Biochemist: The target is ribonuclease VapC from Planctomycetota.

Target sequence: MSLYVVDASVGIKWFLPEAGAADALRLQDAHHELHVPTLFDAEVTNVLWKRVRRGDLSRTDADDLVARLPPLPVTRHPQLPLLPTAFEFACRMDRSVYDGLYLALAKHLTGQMVTADERLVNSLAGTPLATFVLLLRDLP

Starting minibinder sequence: MSAAPPPPEDKKEKRKKRRRIAWLIDQIAFVLRRYRRSRRKGDDNAPSDEIYIFILLRRLKKQKRRMQ

Computed backbone of the complex, before any changes:
Amino acid sequence: MSLYVVDASVGIKWFLPEAGAADALRLQDAHHELHVPTLFDAEVTNVLWKRVRRGDLSRTDADDLVARLPPLPVTRHPQLPLLPTAFEFACRMDRSVYDGLYLALAKHLTGQMVTADERLVNSLAGTPLATFVLLLRDLP
Amino acid sequence: MSAAPPPPEDKKEKRKKRRRIAWLIDQIAFVLRRYRRSRRKGDDNAPSDEIYIFILLRRLKKQKRRMQ
Repeated sequence: MSLYVVDASVGIKWFLPEAGAADALRLQDAHHELHVPTLFDAEVTNVLWKRVRRGDLSRTDADDLVARLPPLPVTRHPQLPLLPTAFEFACRMDRSVYDGLYLALAKHLTGQMVTADERLVNSLAGTPLATFVLLLRDLP
Repeated sequence: MSAAPPPPEDKKEKRKKRRRIAWLIDQIAFVLRRYRRSRRKGDDNAPSDEIYIFILLRRLKKQKRRMQ
């Protein structure tokens, strides 16, 4: 039984035909525990909005996809208790508090943040935080 | 006469599996509708949607096999 915290770069692949969709869908295996901070829903929604603005996704299709977020079978976590750790991680990584929130949740649950962001994973290599992150293409 | 209920963890696992299968079925239905619309209009999305439908169907098949 593996526990994963899923970031928006991976979660979007469940909604749109992007590279890595097959690996992302393997995360939905019933033996996996899938967790997200509530920020995840806002971030995925924002990606859909950007696709509408670019003309890559119709407004009607985006409305349908947004409606599929609430029933997404993941466990959602409130973010306020995670903020001090998320801020510490953001400072240590020189990255956003949003990235820090996913990593803070993964540490809290003793699981792994799954991300498609190779630069994030590489920046943590050789540090104690490396145990809490996993690149999507390396999913076992 | 009633059978003893399964342990709470087993019941939770089956409910999670049913929810994931249901979500996949709904997503396949959505992508199929978009694919058919794109085919009629000659939209750039049709080839990507076709590949994505295949990936979704394969995932659904694997999820269902573990029920048996």

Structural biologist: All structures and outcomes here are computed predictions, with no experimental check.

Biochemist: What do the binder substitutions Leu24→Val and Arg34→His, both in helix 1, do together?

Structural biologist: Predicted binding is greatly reduced. Leu24 grazes target Leu25 and Gln28, while valine rests against Gln28. His34 hydrogen-bonds to target Asp61, which the arginine touches, and reaches target Pro17. The binder shifts, losing the hydrogen bonds from its Lys16 to the target backbone. Either substitution could be responsible, and the starting design remains the parent sequence.

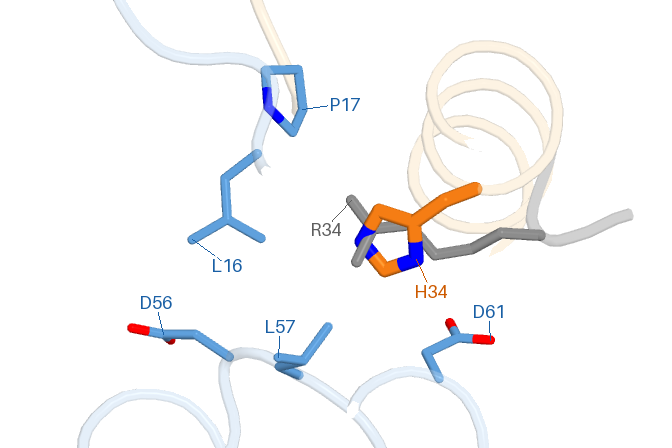
Arg34→His near target Pro17, Leu57 and Asp61, with the old side chain gray, the new one orange and target residues blue. Dashes in these pictures mark polar contacts in a single prediction; the description keeps to bonds found in a majority of the models.

Biochemist: What about Lys17→Phe with Trp23→Ser?

Structural biologist: This design has sharply reduced predicted binding and cannot be placed reliably on the target. In the parent's first helix, Lys17 touches target Ala30, and Trp23 nestles among target Trp14, Phe15, Pro71, Leu72 and Pro73. Serine probably leaves that hydrophobic patch unfilled, though its effect isn't isolated.

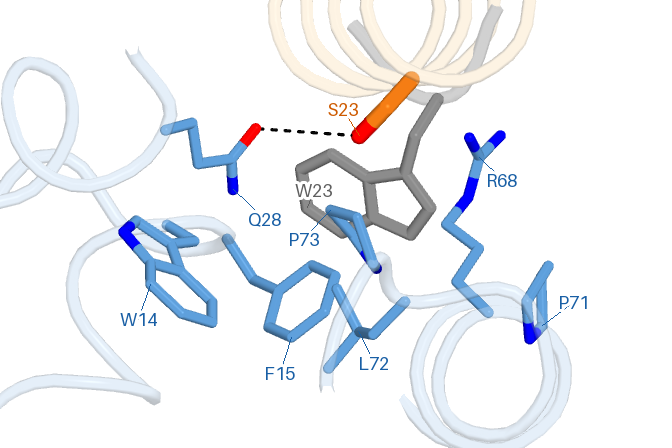
Trp23→Ser among target Trp14, Phe15, Arg68 and Pro71 to Pro73.

Biochemist: And Arg34→Phe alone?

Structural biologist: It greatly reduces predicted binding. Phenylalanine only brushes target Asp61, and binder Ser48 and Tyr52 lose contact with target Pro17 and Phe15, respectively. A flexible, positive side chain seems to suit this acidic spot better than a ring.

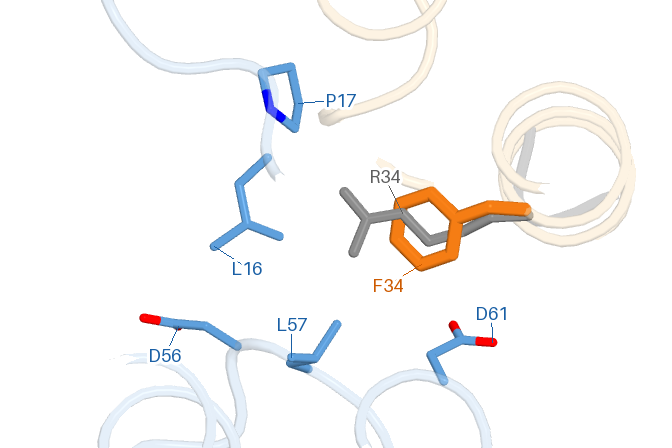
Arg34→Phe near target Asp56, Leu57 and Asp61.

Biochemist: How does Lys17→Arg fare?

Structural biologist: Predicted binding is essentially unchanged. Both long, positive side chains lie against target Ala30, and the parent sequence keeps lysine.

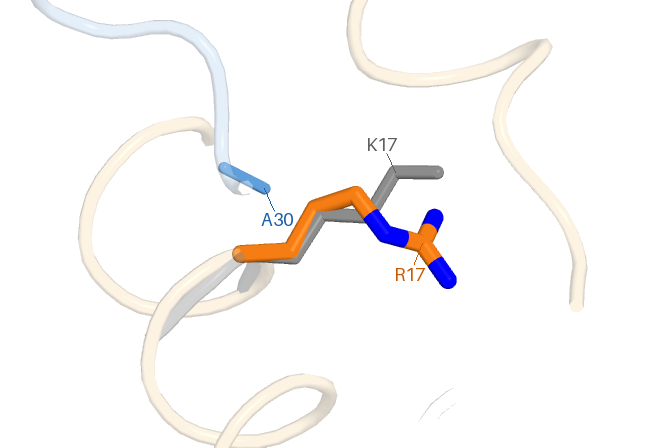
Lys17→Arg beside target Ala30.

Biochemist: What happens with Asp49→Tyr, in helix 2?

Structural biologist: Predicted binding is reduced, so tyrosine is dropped. It leans on target Pro17, which aspartate hardly reaches, and binder Arg34 gains a salt bridge to target Asp61. However, binder Ser48 loses its own contact with that proline, so the bulky ring may displace its neighbour.

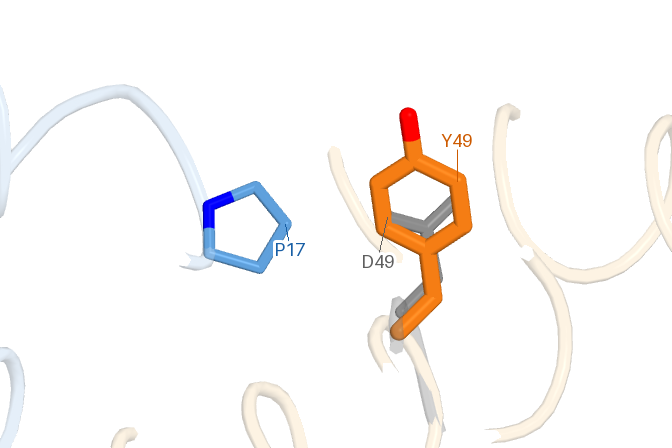
Asp49→Tyr beside target Pro17.

Biochemist: What comes of pairing Phe30→Ile with Tyr52→Phe?

Structural biologist: Together they improve predicted binding, and both enter the parent sequence. In helix 1, Phe30 touches target Asp61, Asp64 and Leu65, whereas isoleucine meets Asp64 and Arg68. Salt bridges form from binder Asp26 to target Arg68 and from binder Arg37 to target Asp64. In helix 2, Phe52 gives up tyrosine's hydrogen bonds to the target backbone but stays against target Phe15, Leu16, Pro17 and Ala21. The hydroxyl therefore looks dispensable, though neither substitution can take the credit alone.

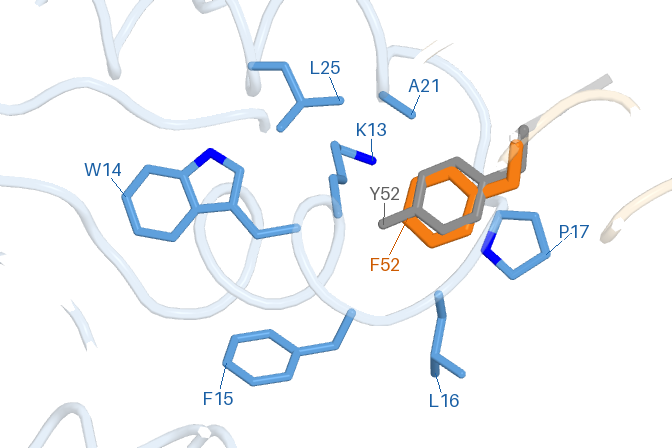
Tyr52→Phe alongside target Lys13 to Pro17 and Ala21.

Biochemist: What does Lys16→Arg do in helix 1?

Structural biologist: Predicted binding is improved, and Arg16 is carried forward. Lysine hydrogen-bonds to the backbone of target Ala30 and His32, and arginine only to that of Ala30, so the contacts don't explain the gain.

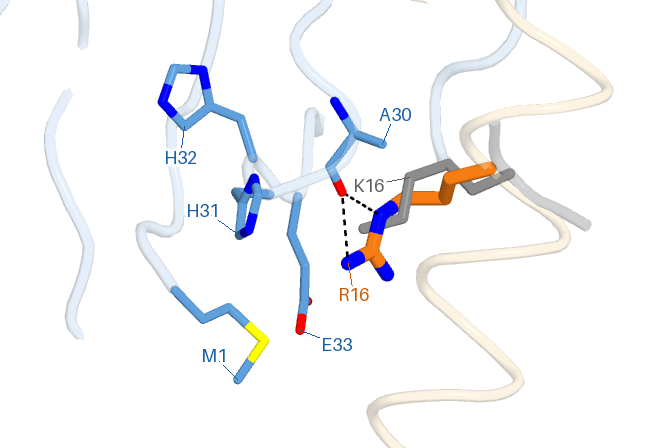
Lys16→Arg near target Ala30, His31, His32 and Glu33.

Biochemist: And Lys12→Arg with Leu56→His?

Structural biologist: The pair reduces predicted binding and isn't kept. Lys12, in helix 1, has no lasting partner, while arginine forms a salt bridge with target Glu33, although binder Glu9 also comes near that negative charge. In helix 2, His56 keeps leucine's contact with target Leu25 and adds a hydrogen bond to the backbone of target Trp14. Binder Trp23 loses its contact with that tryptophan, and binder Arg37 its bridge to target Asp64. These costs may outweigh the new bonds.

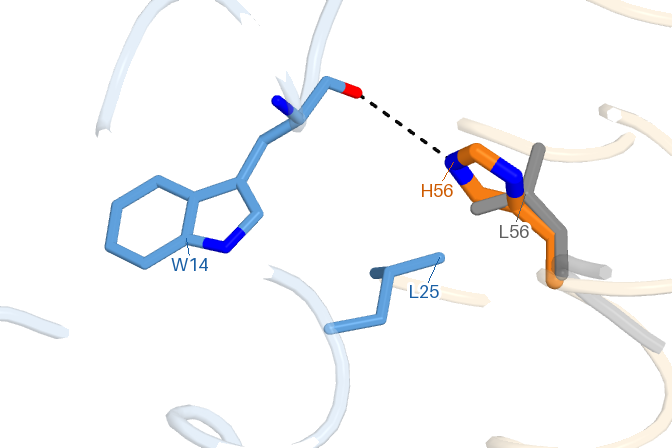
Leu56→His beside target Trp14 and Leu25.

Biochemist: What is the effect of Glu13→Gln, in helix 1?

Structural biologist: Predicted binding stays about level, and Glu13 remains. Either residue touches target Ala30 and His31 and hydrogen-bonds to the histidine, suggesting that the charge matters little.

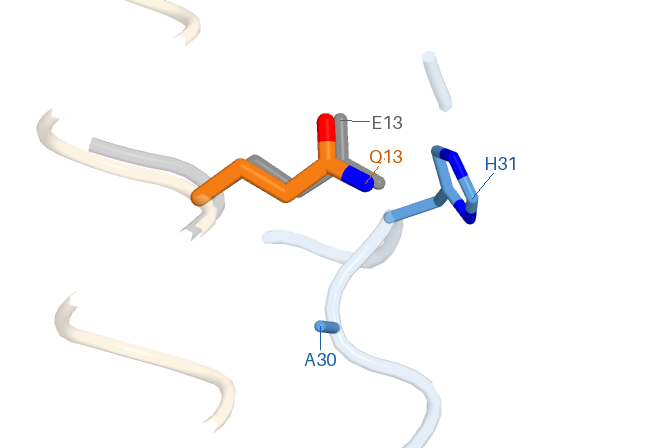
Glu13→Gln beside target Ala30 and His31.

Biochemist: How about Asp49→Leu?

Structural biologist: This design shows improved predicted binding and becomes the parent sequence. Leucine settles against target Pro17, which aspartate only skims. Binder Arg34 gains contact with target Leu57 and a salt bridge to Asp61, while binder Asp26 loses its bridge to target Arg68. Unlike tyrosine, leucine leaves binder Ser48 against the proline, so a smaller hydrophobic group may fit better.

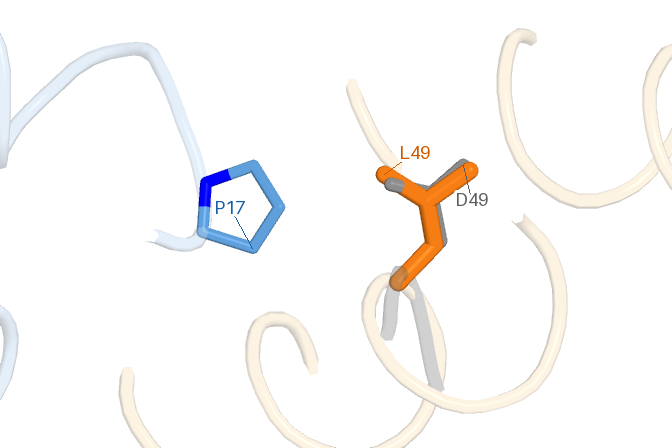
Asp49→Leu beside target Pro17.

Biochemist: What follows from Arg20→Tyr and Gln27→Ile, both in helix 1?

Structural biologist: Predicted binding is reduced, and neither is kept. Arg20 lies across target Gln28, Leu34 and Pro73 and hydrogen-bonds to the backbone of Asp29 and His32, whereas tyrosine engages only Gln28. Ile27 touches target Phe15 and Arg68 but lacks glutamine's hydrogen bonds to Arg68 and the Trp14 backbone. Losing these polar anchors is a plausible cause, though I can't apportion it.

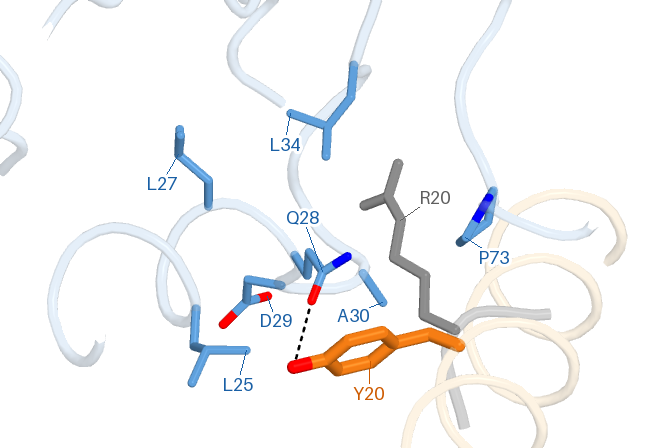
Arg20→Tyr near target Gln28, Asp29, Leu34 and Pro73.

Biochemist: And if Arg20→Tyr comes with Leu56→His?

Structural biologist: Then predicted binding is greatly reduced, and no dependable complex emerges. The new contacts are unknown, but the design removes both the arginine that bonds to the target backbone and the leucine that covers target Leu25.

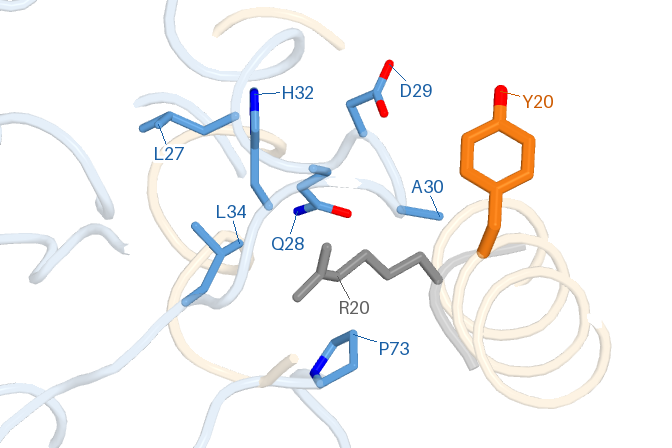
Arg20→Tyr, with the variant laid onto the earlier design's pose, near target Gln28, Asp29, His32 and Pro73.

Biochemist: What does Leu56→His do by itself?

Structural biologist: It is enough to reduce predicted binding severely, again leaving the binder's placement uncertain. Target Leu25 presumably favors a hydrophobic neighbour over a polar ring, and Leu56 stays. The contacts don't settle why the earlier design with Arg12 and His56 suffers less.

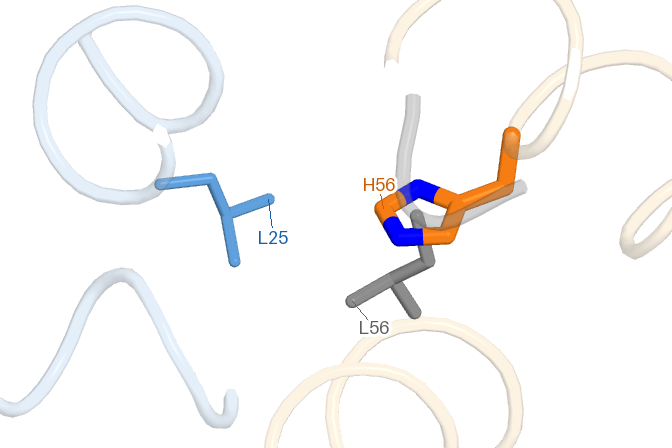
Leu56→His, with the variant laid onto the earlier design's pose, beside target Leu25.

Biochemist: What about Glu13→Gln together with Asp26→Gly?

Structural biologist: There is little change in predicted binding, so the parent sequence stands. Gln13 preserves the contacts with target Ala30 and His31, and position 26, in helix 1, only grazes target Arg68 either way. Binder Ile30 gains contact with target Leu65, while binder Arg34 leaves target Leu57 and binder Arg37 loses its bridge to target Asp64.

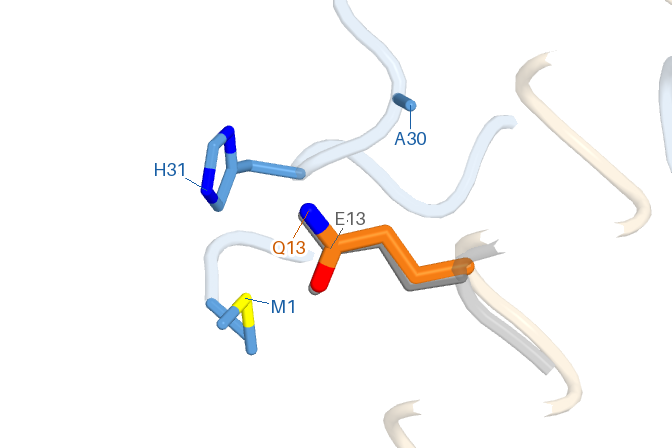
Glu13→Gln near target Met1, Ala30 and His31.

Biochemist: And Met1→Val, at the binder's amino terminus?

Structural biologist: Predicted binding is about the same, and methionine stays. Neither residue at this loop position makes lasting contact with the target.

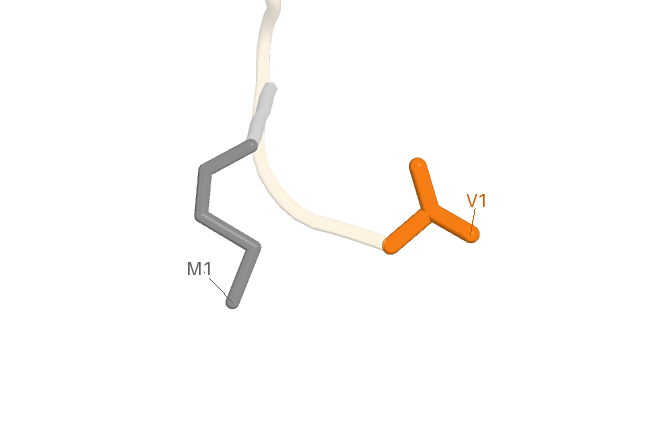
Met1→Val, with the old binder laid onto the new pose and no target residue close enough to draw.

Biochemist: How does Arg59→Gln, in helix 2, turn out?

Structural biologist: It leaves predicted binding effectively unchanged and isn't adopted. Glutamine still touches target Leu25, though without bonding to its backbone, and replaces the salt bridge to target Asp29 with a hydrogen bond. New contacts from binder Ile55 and Gln63 may compensate.

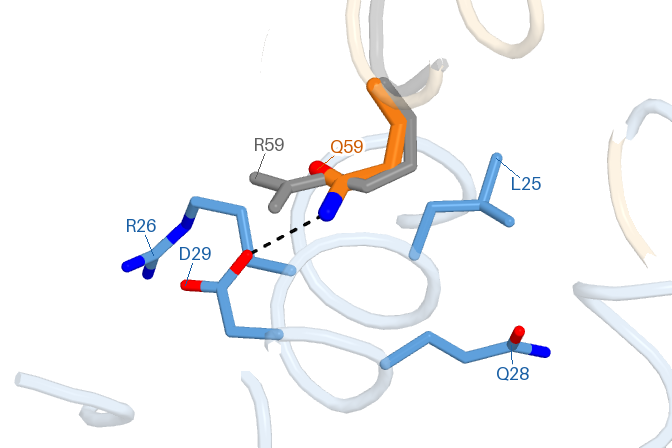
Arg59→Gln near target Leu25, Arg26, Gln28 and Asp29.

Biochemist: What does Glu13→Gln alone do in the current parent sequence?

Structural biologist: Once more, predicted binding holds steady. The contacts with target Ala30 and His31 persist, hydrogen bond included, and glutamate is retained.

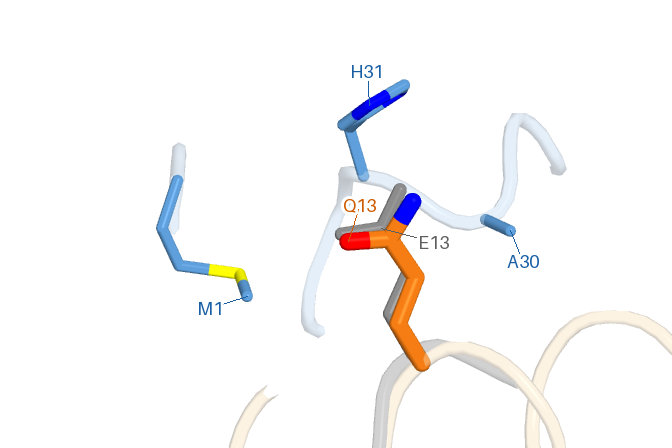
Glu13→Gln alongside target Met1, Ala30 and His31.

Biochemist: Which design is best overall?

Structural biologist: The one carrying Lys16→Arg, Phe30→Ile, Asp49→Leu and Tyr52→Phe, whose predicted binding is greatly improved over the start.

Its sequence: MSAAPPPPEDKKEKRRKRRRIAWLIDQIAIVLRRYRRSRRKGDDNAPSLEIFIFILLRRLKKQKRRMQ

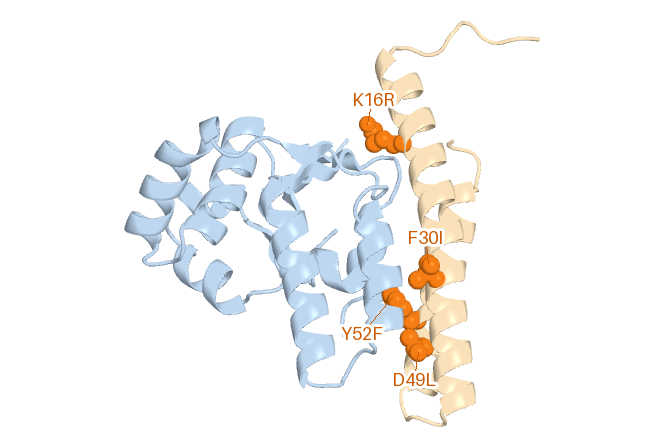
The whole final complex, with the target pale blue, the binder pale orange and side chains that differ from the start as orange spheres.

Biochemist: So what does this target want from a binder?

Structural biologist: The predictions favor a hydrophobic centre flanked by polar anchors. Binder Trp23 fills the patch around target Trp14, Phe15 and Pro73. On helix 2, an aromatic ring at position 52 covers target Trp14 to Pro17, with leucine at 49 against target Pro17 and at 56 against target Leu25.

Around that centre, arginines at binder positions 16 and 20 bond to the target backbone between Asp29 and His32, while those at 33, 34 and 37 meet the acidic patch of target Asp61 and Asp64. Binder Gln27 adds hydrogen bonds to target Trp14 and Arg68. Support for binder Arg20, Trp23, Gln27, Ile30 and Phe52 comes from paired substitutions, and for Arg33 and Arg37 from modelled contacts alone.

Binder positions 1, 13, 17 and 59 tolerate the modest changes tried singly. The predictions disfavor histidine at 56, tyrosine at 49 and a ring at 34, and, less certainly, shrinking Trp23 or giving up the hydrogen bonds of Arg20 and Gln27.